Designing a minibinder against a cytochrome c oxidase assembly factor 1-like protein

The target is a cytochrome c oxidase assembly factor 1-like protein from Aspidochirotida, or possibly one domain of it.

Target sequence: MLTLYIHCRADMPLPLKTLRSIAVITGFATLGGATFFYKKIQDNLISGTYYSTSLMLLKEHEYAKELLGHPIKTKFIDLGDQFNVIDGEKGVAQLAIPLRGKKQNGTLYTWSTRTEPGADWTVEKVELQLKGSPRVETVYRKERTQVNAEQGDSR

Starting binder, 67 residues: DEEEEFYVSPFEAALFILRKILRLFKKNPDPENRGLLREFKSFARFIASPISPFVDTEDFEEELDSA

The predicted pose of the binder on its target:
């Protein structure tokens, strides 16, 4: 159609400036929206008690605090990390929480479960892996029921 | 160096960014993100609808509907 050309001729300097302004506004709106949704995805991942409880357990673990150094800060979750699984329907939450400590960086791995949608999350295990080390330090493990009692039953 | 072939890029770039975010939702198919995904779809349509005269949005809108 010749409508665009005729429009440009009729309204001259404004149509070209207007088109550029629309493009700039669209760009900023899209980038702003993208940043907003990226942040909201992060906020949703970290909003569960599996996250806050795991960090509390880390902060109560004296040896882990010595390894990382105080203060310990969290970084954004790596959304591409295949370890990260939050399935509220199945009651499974696994999260790799990047950490920045005063002395060194690491990743906190947490495993949590819940019995049904809407129930409280129970943290099953929390492990710390320092950056560049294949070794993991167990920060917390929920005790399994009475294995020691069963083992010792020679009577 | 005509004006038509170089000024598709900003609207194409917007669509590209929206598609990248949609792919993040699809990679993490967490049911608890459904509310946020719905909000993103609304925002994506808000951006895509006005730019549809300047860029082909048909494939993106189909992908959006299927997510």
């Amino acid at each position: 159609m010749l409508t665009l050309y005729i429009h440009c001729r009729a309204d001259m300097p404004l149509p070209l400036k207007t088109l550029r302004s629309i493009a700039v506004i669209t760009g900023f709106a899209t980038l702003g929206g993208a940043t907003f949704f990226y942040k909201k995805i992060q906020d949703n991942l970290i909003s569960g008690t599996y996250y806050s409880t795991s960090l509390m357990l880390l902060k109560e673990h004296e040896y882990a605090k010595e390894l990382l150094g105080h203060p310990i800060k969290t970084k954004f979750i790596d959304l591409g990390d295949q370890f990260n699984v939050i399935d509220g329907e199945k009651g499974v939450a696994q999260l790799a929480i990047p950490l920045r400590g005063k002395k060194q960086n690491g990743t906190l791995y947490t495993w949590s479960t819940r019995t049904e949608p809407g129930a409280d999350w129970t943290v099953e295990k929390v492990e710390l892996q320092l950056k560049g080390s294949p070794r993991v330090e167990t920060v917390y493990r929920k005790e399994r029921t009475q294995v020691n009692a069963e083992q010792g039953d020679s009577r | 160096d005509e004006e038509e072939e170089f000024y598709v890029s900003p609207f194409e770039a917007a669509l590209f960014i929206l598609r990248k975010i949609l792919r993040l939702f699809k990679k993490n198919p967490d049911p608890e993100n459904r509310g946020l995904l719905r909000e993103f779809k609304s925002f994506a349509r808000f951006i895509a609808s006005p730019i549809s005269p300047f860029v082909d949005t048909e494939d993106f809108e189909e992908e959006l509907d299927s997510a």

The site runs along a helical stretch of the target, from about L19 to Y50, and takes in nearby loops and strands. The binder faces it mainly with its second and third helices. Each step alters the current lead, initially the starting design, and is compared with it. All structures and binding outcomes here are computer predictions, not measurements.

Step 1. Predicted affinity after I21K stands far below that of the current lead. Binder I21, in helix 2, only grazes target A34 and F37, and with lysine there the complex can no longer be modelled with confidence. A likely reason is that a charged group is costly against such a nonpolar surface, even where the original contact is light. The change is dropped.

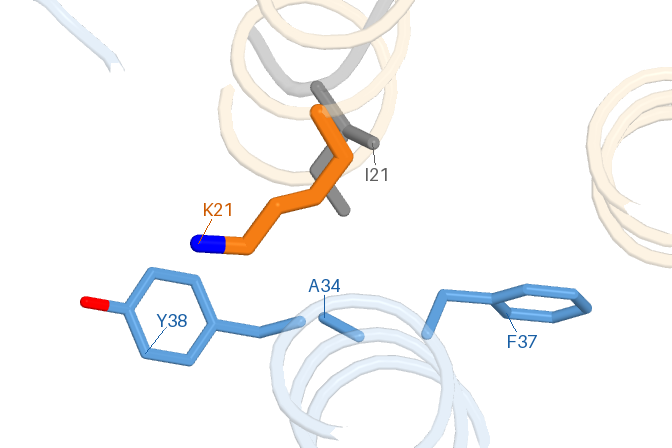
I21K beside target A34, F37 and Y38, with the old side chain gray, the new one orange and target residues blue. Only one of the repeated predictions is pictured each time, with dashes for its possible hydrogen bonds; the text counts only contacts that most of the models share.

Step 2. Taken as a set, F11M/E32L/F40D appears to disfavor binding strongly in the model. In the lead, binder F11 (helix 2) rests on target A23 and T26, binder F40 (helix 3) lies against target F37, and binder E32 (helix 3) has no stable partner. The variant has no reliable pose. Losing both aromatic rings and placing an acid beside F37 could explain this, but the changes cannot be separated. None is kept.

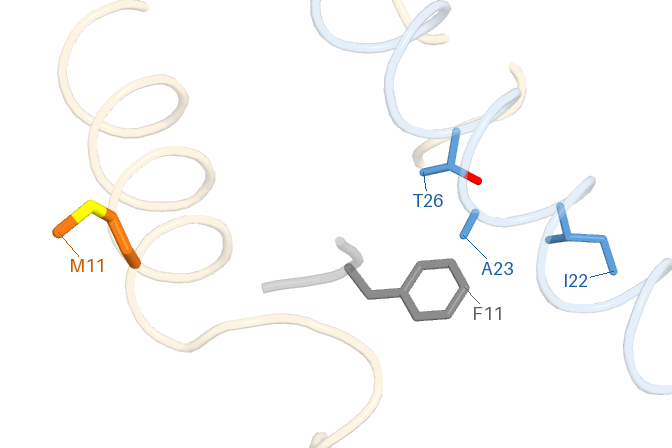
F11M near target I22, A23 and T26, with the variant laid onto the earlier design's pose.

Step 3. With I47V, binding is expected to stay about level with the current lead. Binder I47, in helix 3, brushes target T26, A29 and T30. The shorter valine still brushes the threonines, while binder F11 picks up target L19. The missing methyl group seems to matter little, and I47 stays.

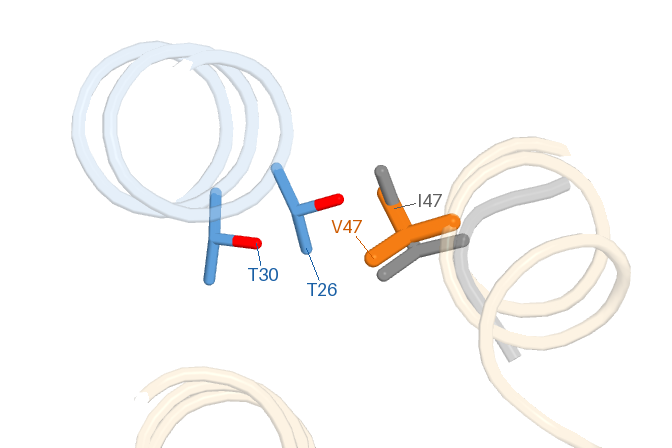
I47V near target T26 and T30, with the old binder laid onto the new pose.

Step 4. For Y7F/L18F/I47V, the predicted consequence for complex formation is a loss. In the lead, binder Y7 (helix 1) just reaches target R20, and binder L18 (helix 2) sits on target T30. The variant cannot be placed with confidence. Since I47V alone is neutral, suspicion falls on the other changes or the combination; a rigid ring may fit poorly where leucine meets T30. The set is dropped.

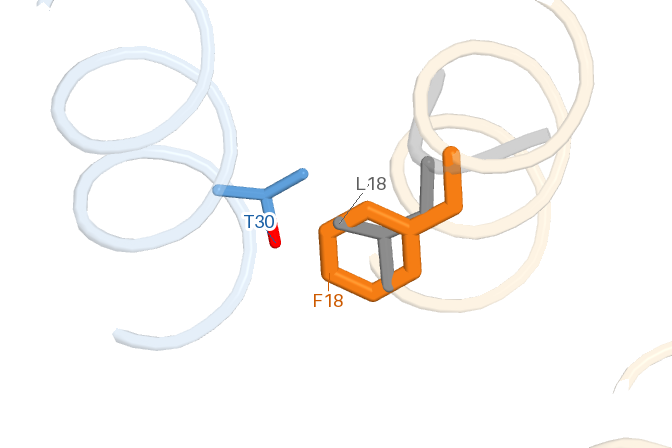
L18F near target T30, with the variant laid onto the earlier design's pose.

Step 5. The predicted effect of P29K on binding is positive. Binder P29, in the loop between helices 2 and 3, has no lasting contact, whereas lysine lightly touches target I86, D87 and G88. Replacing proline frees the backbone and restores its amide hydrogen, which may let the loop settle against the target; a positive charge near D87 could also help. This variant becomes the current lead.

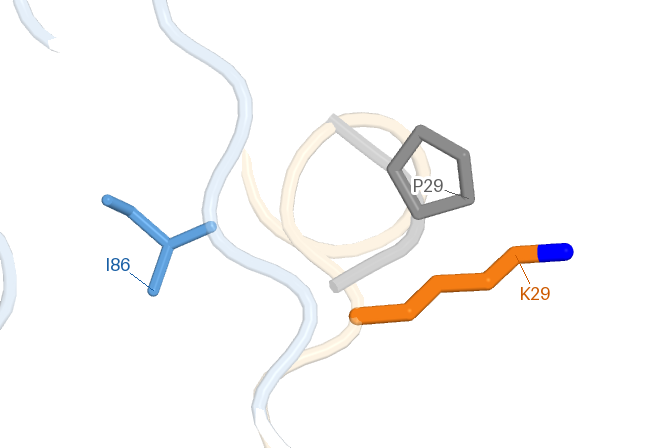
P29K beside target I86.

Step 6. Computed affinity after I17N stands about level with that of the current lead. Binder I17, in helix 2, presses on target T30, while asparagine only skims T30 and L31. Binder I21 gains contact with target Y38, perhaps making up the difference. Position 17 seems to tolerate a small polar residue, but the change is not adopted.

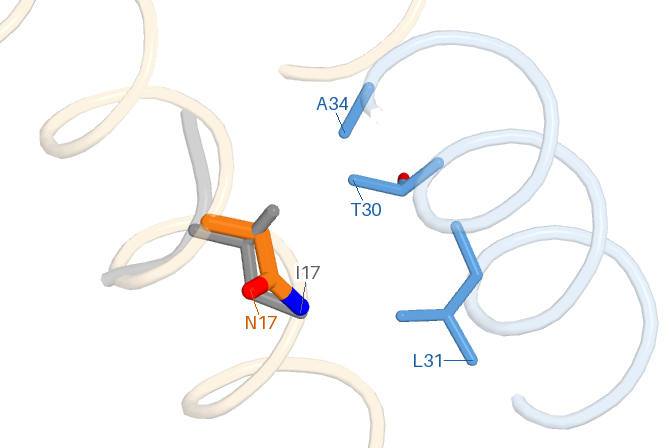
I17N beside target T30, L31 and A34.

Step 7. Taken on its own, F40I is predicted to disfavor binding strongly. Isoleucine still meets target F37, as phenylalanine does. The variant even adds a hydrogen bond from binder N28 to target N44 and a salt bridge from binder E39 to target K40, so the contacts do not explain the loss. Possibly a β-branched side chain is a poor substitute for a flat ring against F37. The lead keeps F40.

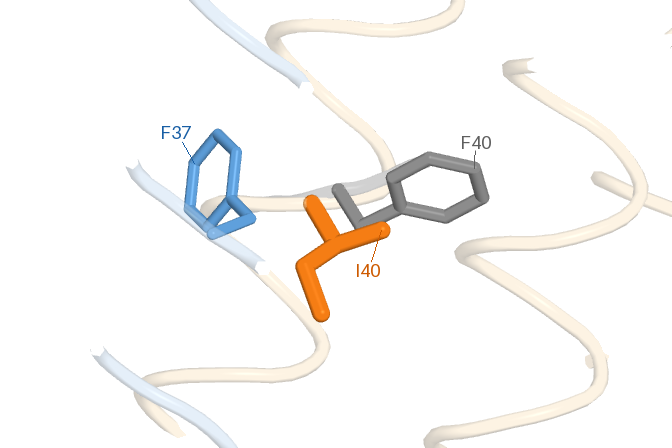
F40I beside target F37.

Step 8. With L36Y/F40Y/I47L, all in helix 3, binding is expected to decrease relative to the current lead. Binder L36 touches target F37, K40 and I41, but tyrosine there retains only K40. Binder Y40 stays on F37, L47 sits more firmly on target A29 and T30, and binder F25 gains F37. The lost nonpolar contacts at position 36 are a plausible cause, though this step does not isolate them. The set is discarded.

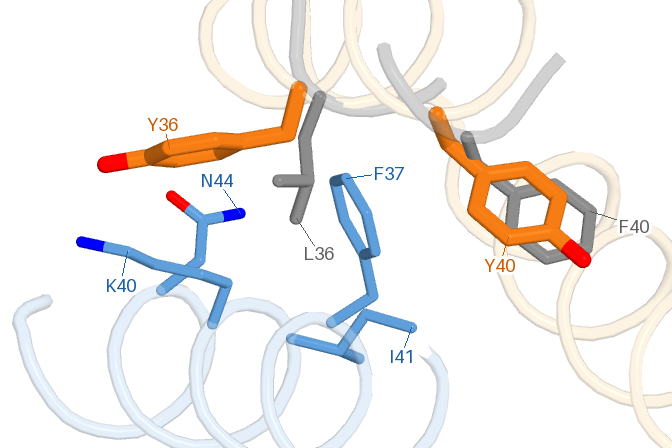
L36Y and F40Y among target F37, K40, I41 and N44.

Step 9. For A14H/E32K/F46G, the modelled consequence for complex formation is a gain. In helix 2, binder A14 simply rests on target T30; histidine lies against T26 and G27 and hydrogen bonds to T26 and the G27 backbone. Glycine's lack of a side chain probably leaves room for the ring. In helix 3, binder E32 hardly reaches target N44, whereas lysine lies along it and hydrogen bonds to its backbone and to S47. Position 46 has no steady contact either way. Elsewhere, binder F25 gains target F37 and binder F11 loses T26. The new hydrogen bonds may account for the gain, but no single change can be credited. All three enter the lead.

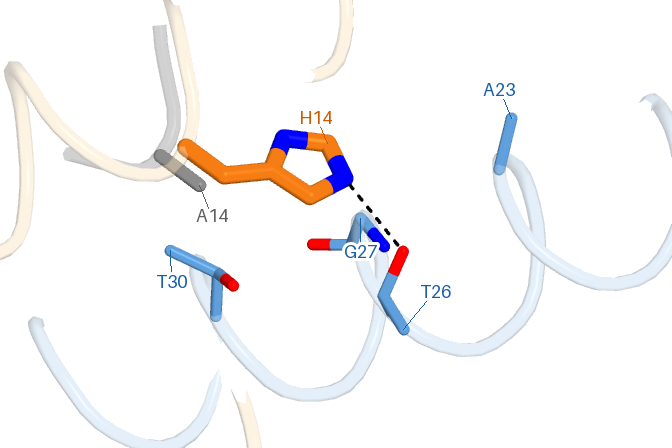
A14H among target A23, T26, G27 and T30.

Step 10. The predicted effect of P50F on binding is neutral. At this helix 3 position, proline and phenylalanine both only graze target I22 and T26, so the larger ring finds little to hold. Other contacts shift both ways: binder H14, for example, gains target T30 but loses its hydrogen bond to T26. P50 stays.

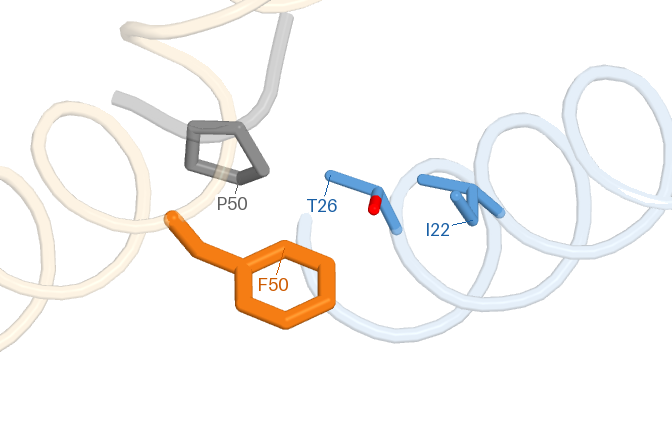
P50F beside target I22 and T26.

Step 11. Predicted affinity after Y7Q is about the same as that of the current lead. Binder Y7 by now lies against target L16, L19 and R20. Glutamine gives up these contacts, while binder H14 gains target T30. This suggests that the helix 1 contact adds little. The lead is unchanged.

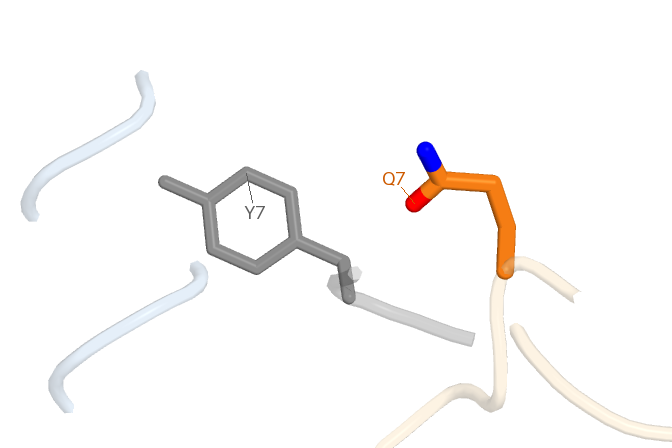
Y7Q, with the old binder laid onto the new pose and no target residue close enough to draw.

Step 12. On its own, K27D appears to be binding-neutral in the model. Binder K27, late in helix 2, hydrogen bonds to the backbone of target D81, and aspartate makes no stable contact. Binder K32 gains a backbone hydrogen bond to target N44. The bond to the D81 loop may be worth little because water competes for it. K27 is retained.

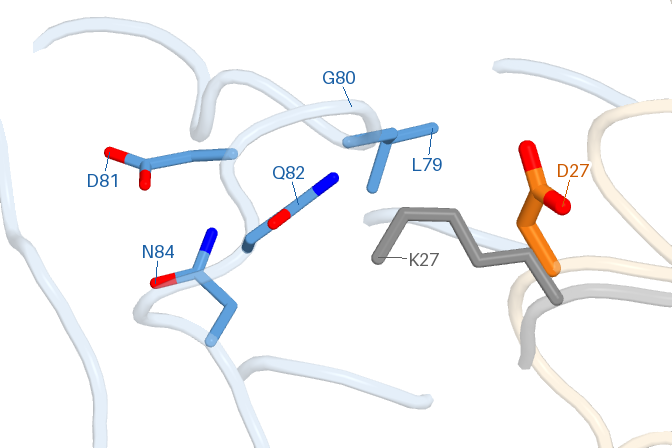
K27D near target L79, G80, D81, Q82 and N84.

Step 13. With F40Y, binding is expected to stay close to that of the current lead. Tyrosine keeps the ring against target F37, and small gains appear elsewhere, including binder L36 on target I41. Set beside F40I, this suggests that position 40 favors an aromatic ring and can accept a hydroxyl. It also points toward the other changes as the cause of the loss in step 8. F40 stays.

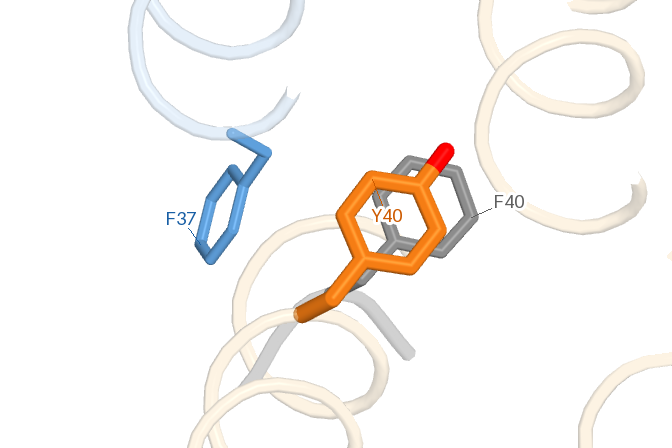
F40Y beside target F37.

Step 14. For L24V/K32L/F40M, the computed consequence for complex formation is a loss. Binder L24, in helix 2, spans target Y38 and L79, but valine reaches only L79. Leucine at 32 touches target N44 and I86 but cannot make lysine's hydrogen bonds to N44 and S47. Methionine at 40 still meets target F37, though without a ring, and binder K27 loses its bond to target D81. Any of the changes could contribute, and none is kept.

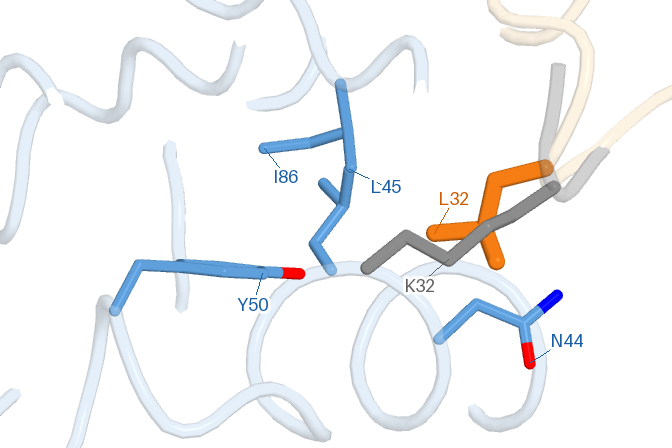
K32L among target N44, L45, Y50 and I86, with the old binder laid onto the new pose.

Step 15. The predicted effect of N28Y on binding is strongly positive. Binder N28, in the loop after helix 2, only brushes target L79. Tyrosine nestles among target I41, L45, L79, N84 and I86, and hydrogen bonds to N84 and the L79 backbone. Binder L24 also gains target I41, and binder K27 gains N84. Tyrosine likely suits this pocket because its ring covers the nonpolar walls while its hydroxyl can find polar partners. This variant becomes the current lead.

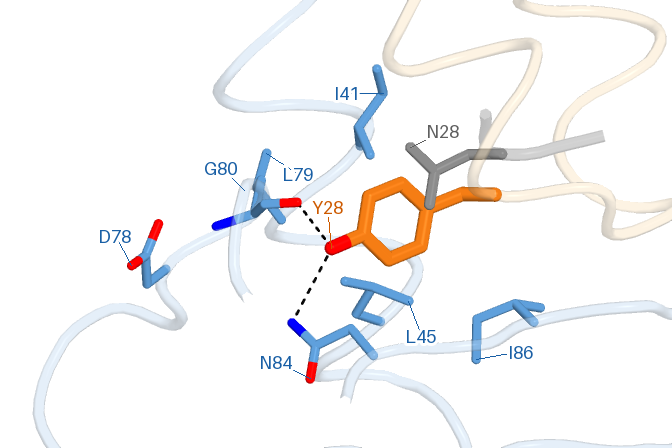
N28Y among target I41, L45, L79, N84 and I86.

Step 16. Modelled affinity after K20F stands about level with that of the current lead. Binder K20, in helix 2, has no steady partner, while phenylalanine leans on target Y38. Binder K32 trades its hydrogen bond to the target N44 backbone for one to the S47 backbone. The added ring contact may be too exposed to count for much, and K20 stays.

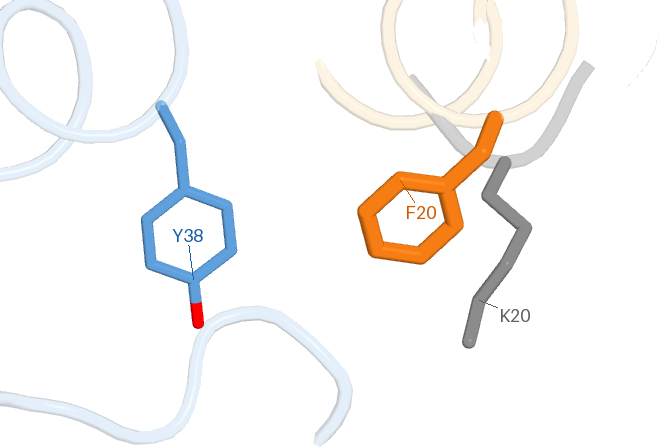
K20F beside target Y38.

The best design overall is the lead from step 15, carrying A14H/N28Y/P29K/E32K/F46G. Its interface is modelled with confidence, and it is predicted to bind far better than the starting design.

Final sequence: DEEEEFYVSPFEAHLFILRKILRLFKKYKDPKNRGLLREFKSFARGIASPISPFVDTEDFEEELDSA

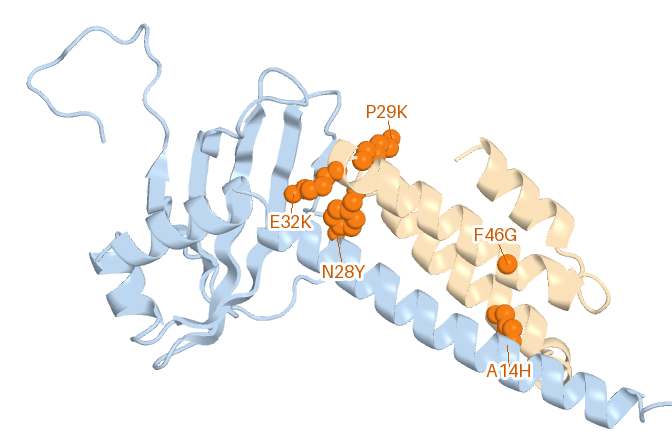
The final complex, with the target pale blue, the binder pale orange and side chains that differ from the start shown as orange spheres.

The predictions favor a binder that covers the target helix with nonpolar side chains and also grips the adjoining loop and strand. The clearest gain comes from tyrosine at binder position 28, in the pocket of target I41, L45, L79, N84 and I86. Next to it, lysine is favored over proline at 29, where the final backbone hydrogen bonds with target I86 and G88. Histidine at 14 and lysine at 32 supply hydrogen bonds to target T26/G27 and N44/S47 respectively, though their benefit is seen only together and with F46G.

Around target A34 and F37, the predictions favor a nonpolar residue at binder position 21 and phenylalanine or tyrosine at 40. Binder F11, L18, L24 and L36 also line the interface and are sensible to keep, although each is replaced only within a losing combination. Positions 7, 17, 20, 27, 47 and 50 each tolerate a substitution with no predicted gain. The changes to avoid most clearly are lysine at 21 and isoleucine at 40, and other non-aromatic residues at 40 are suspect.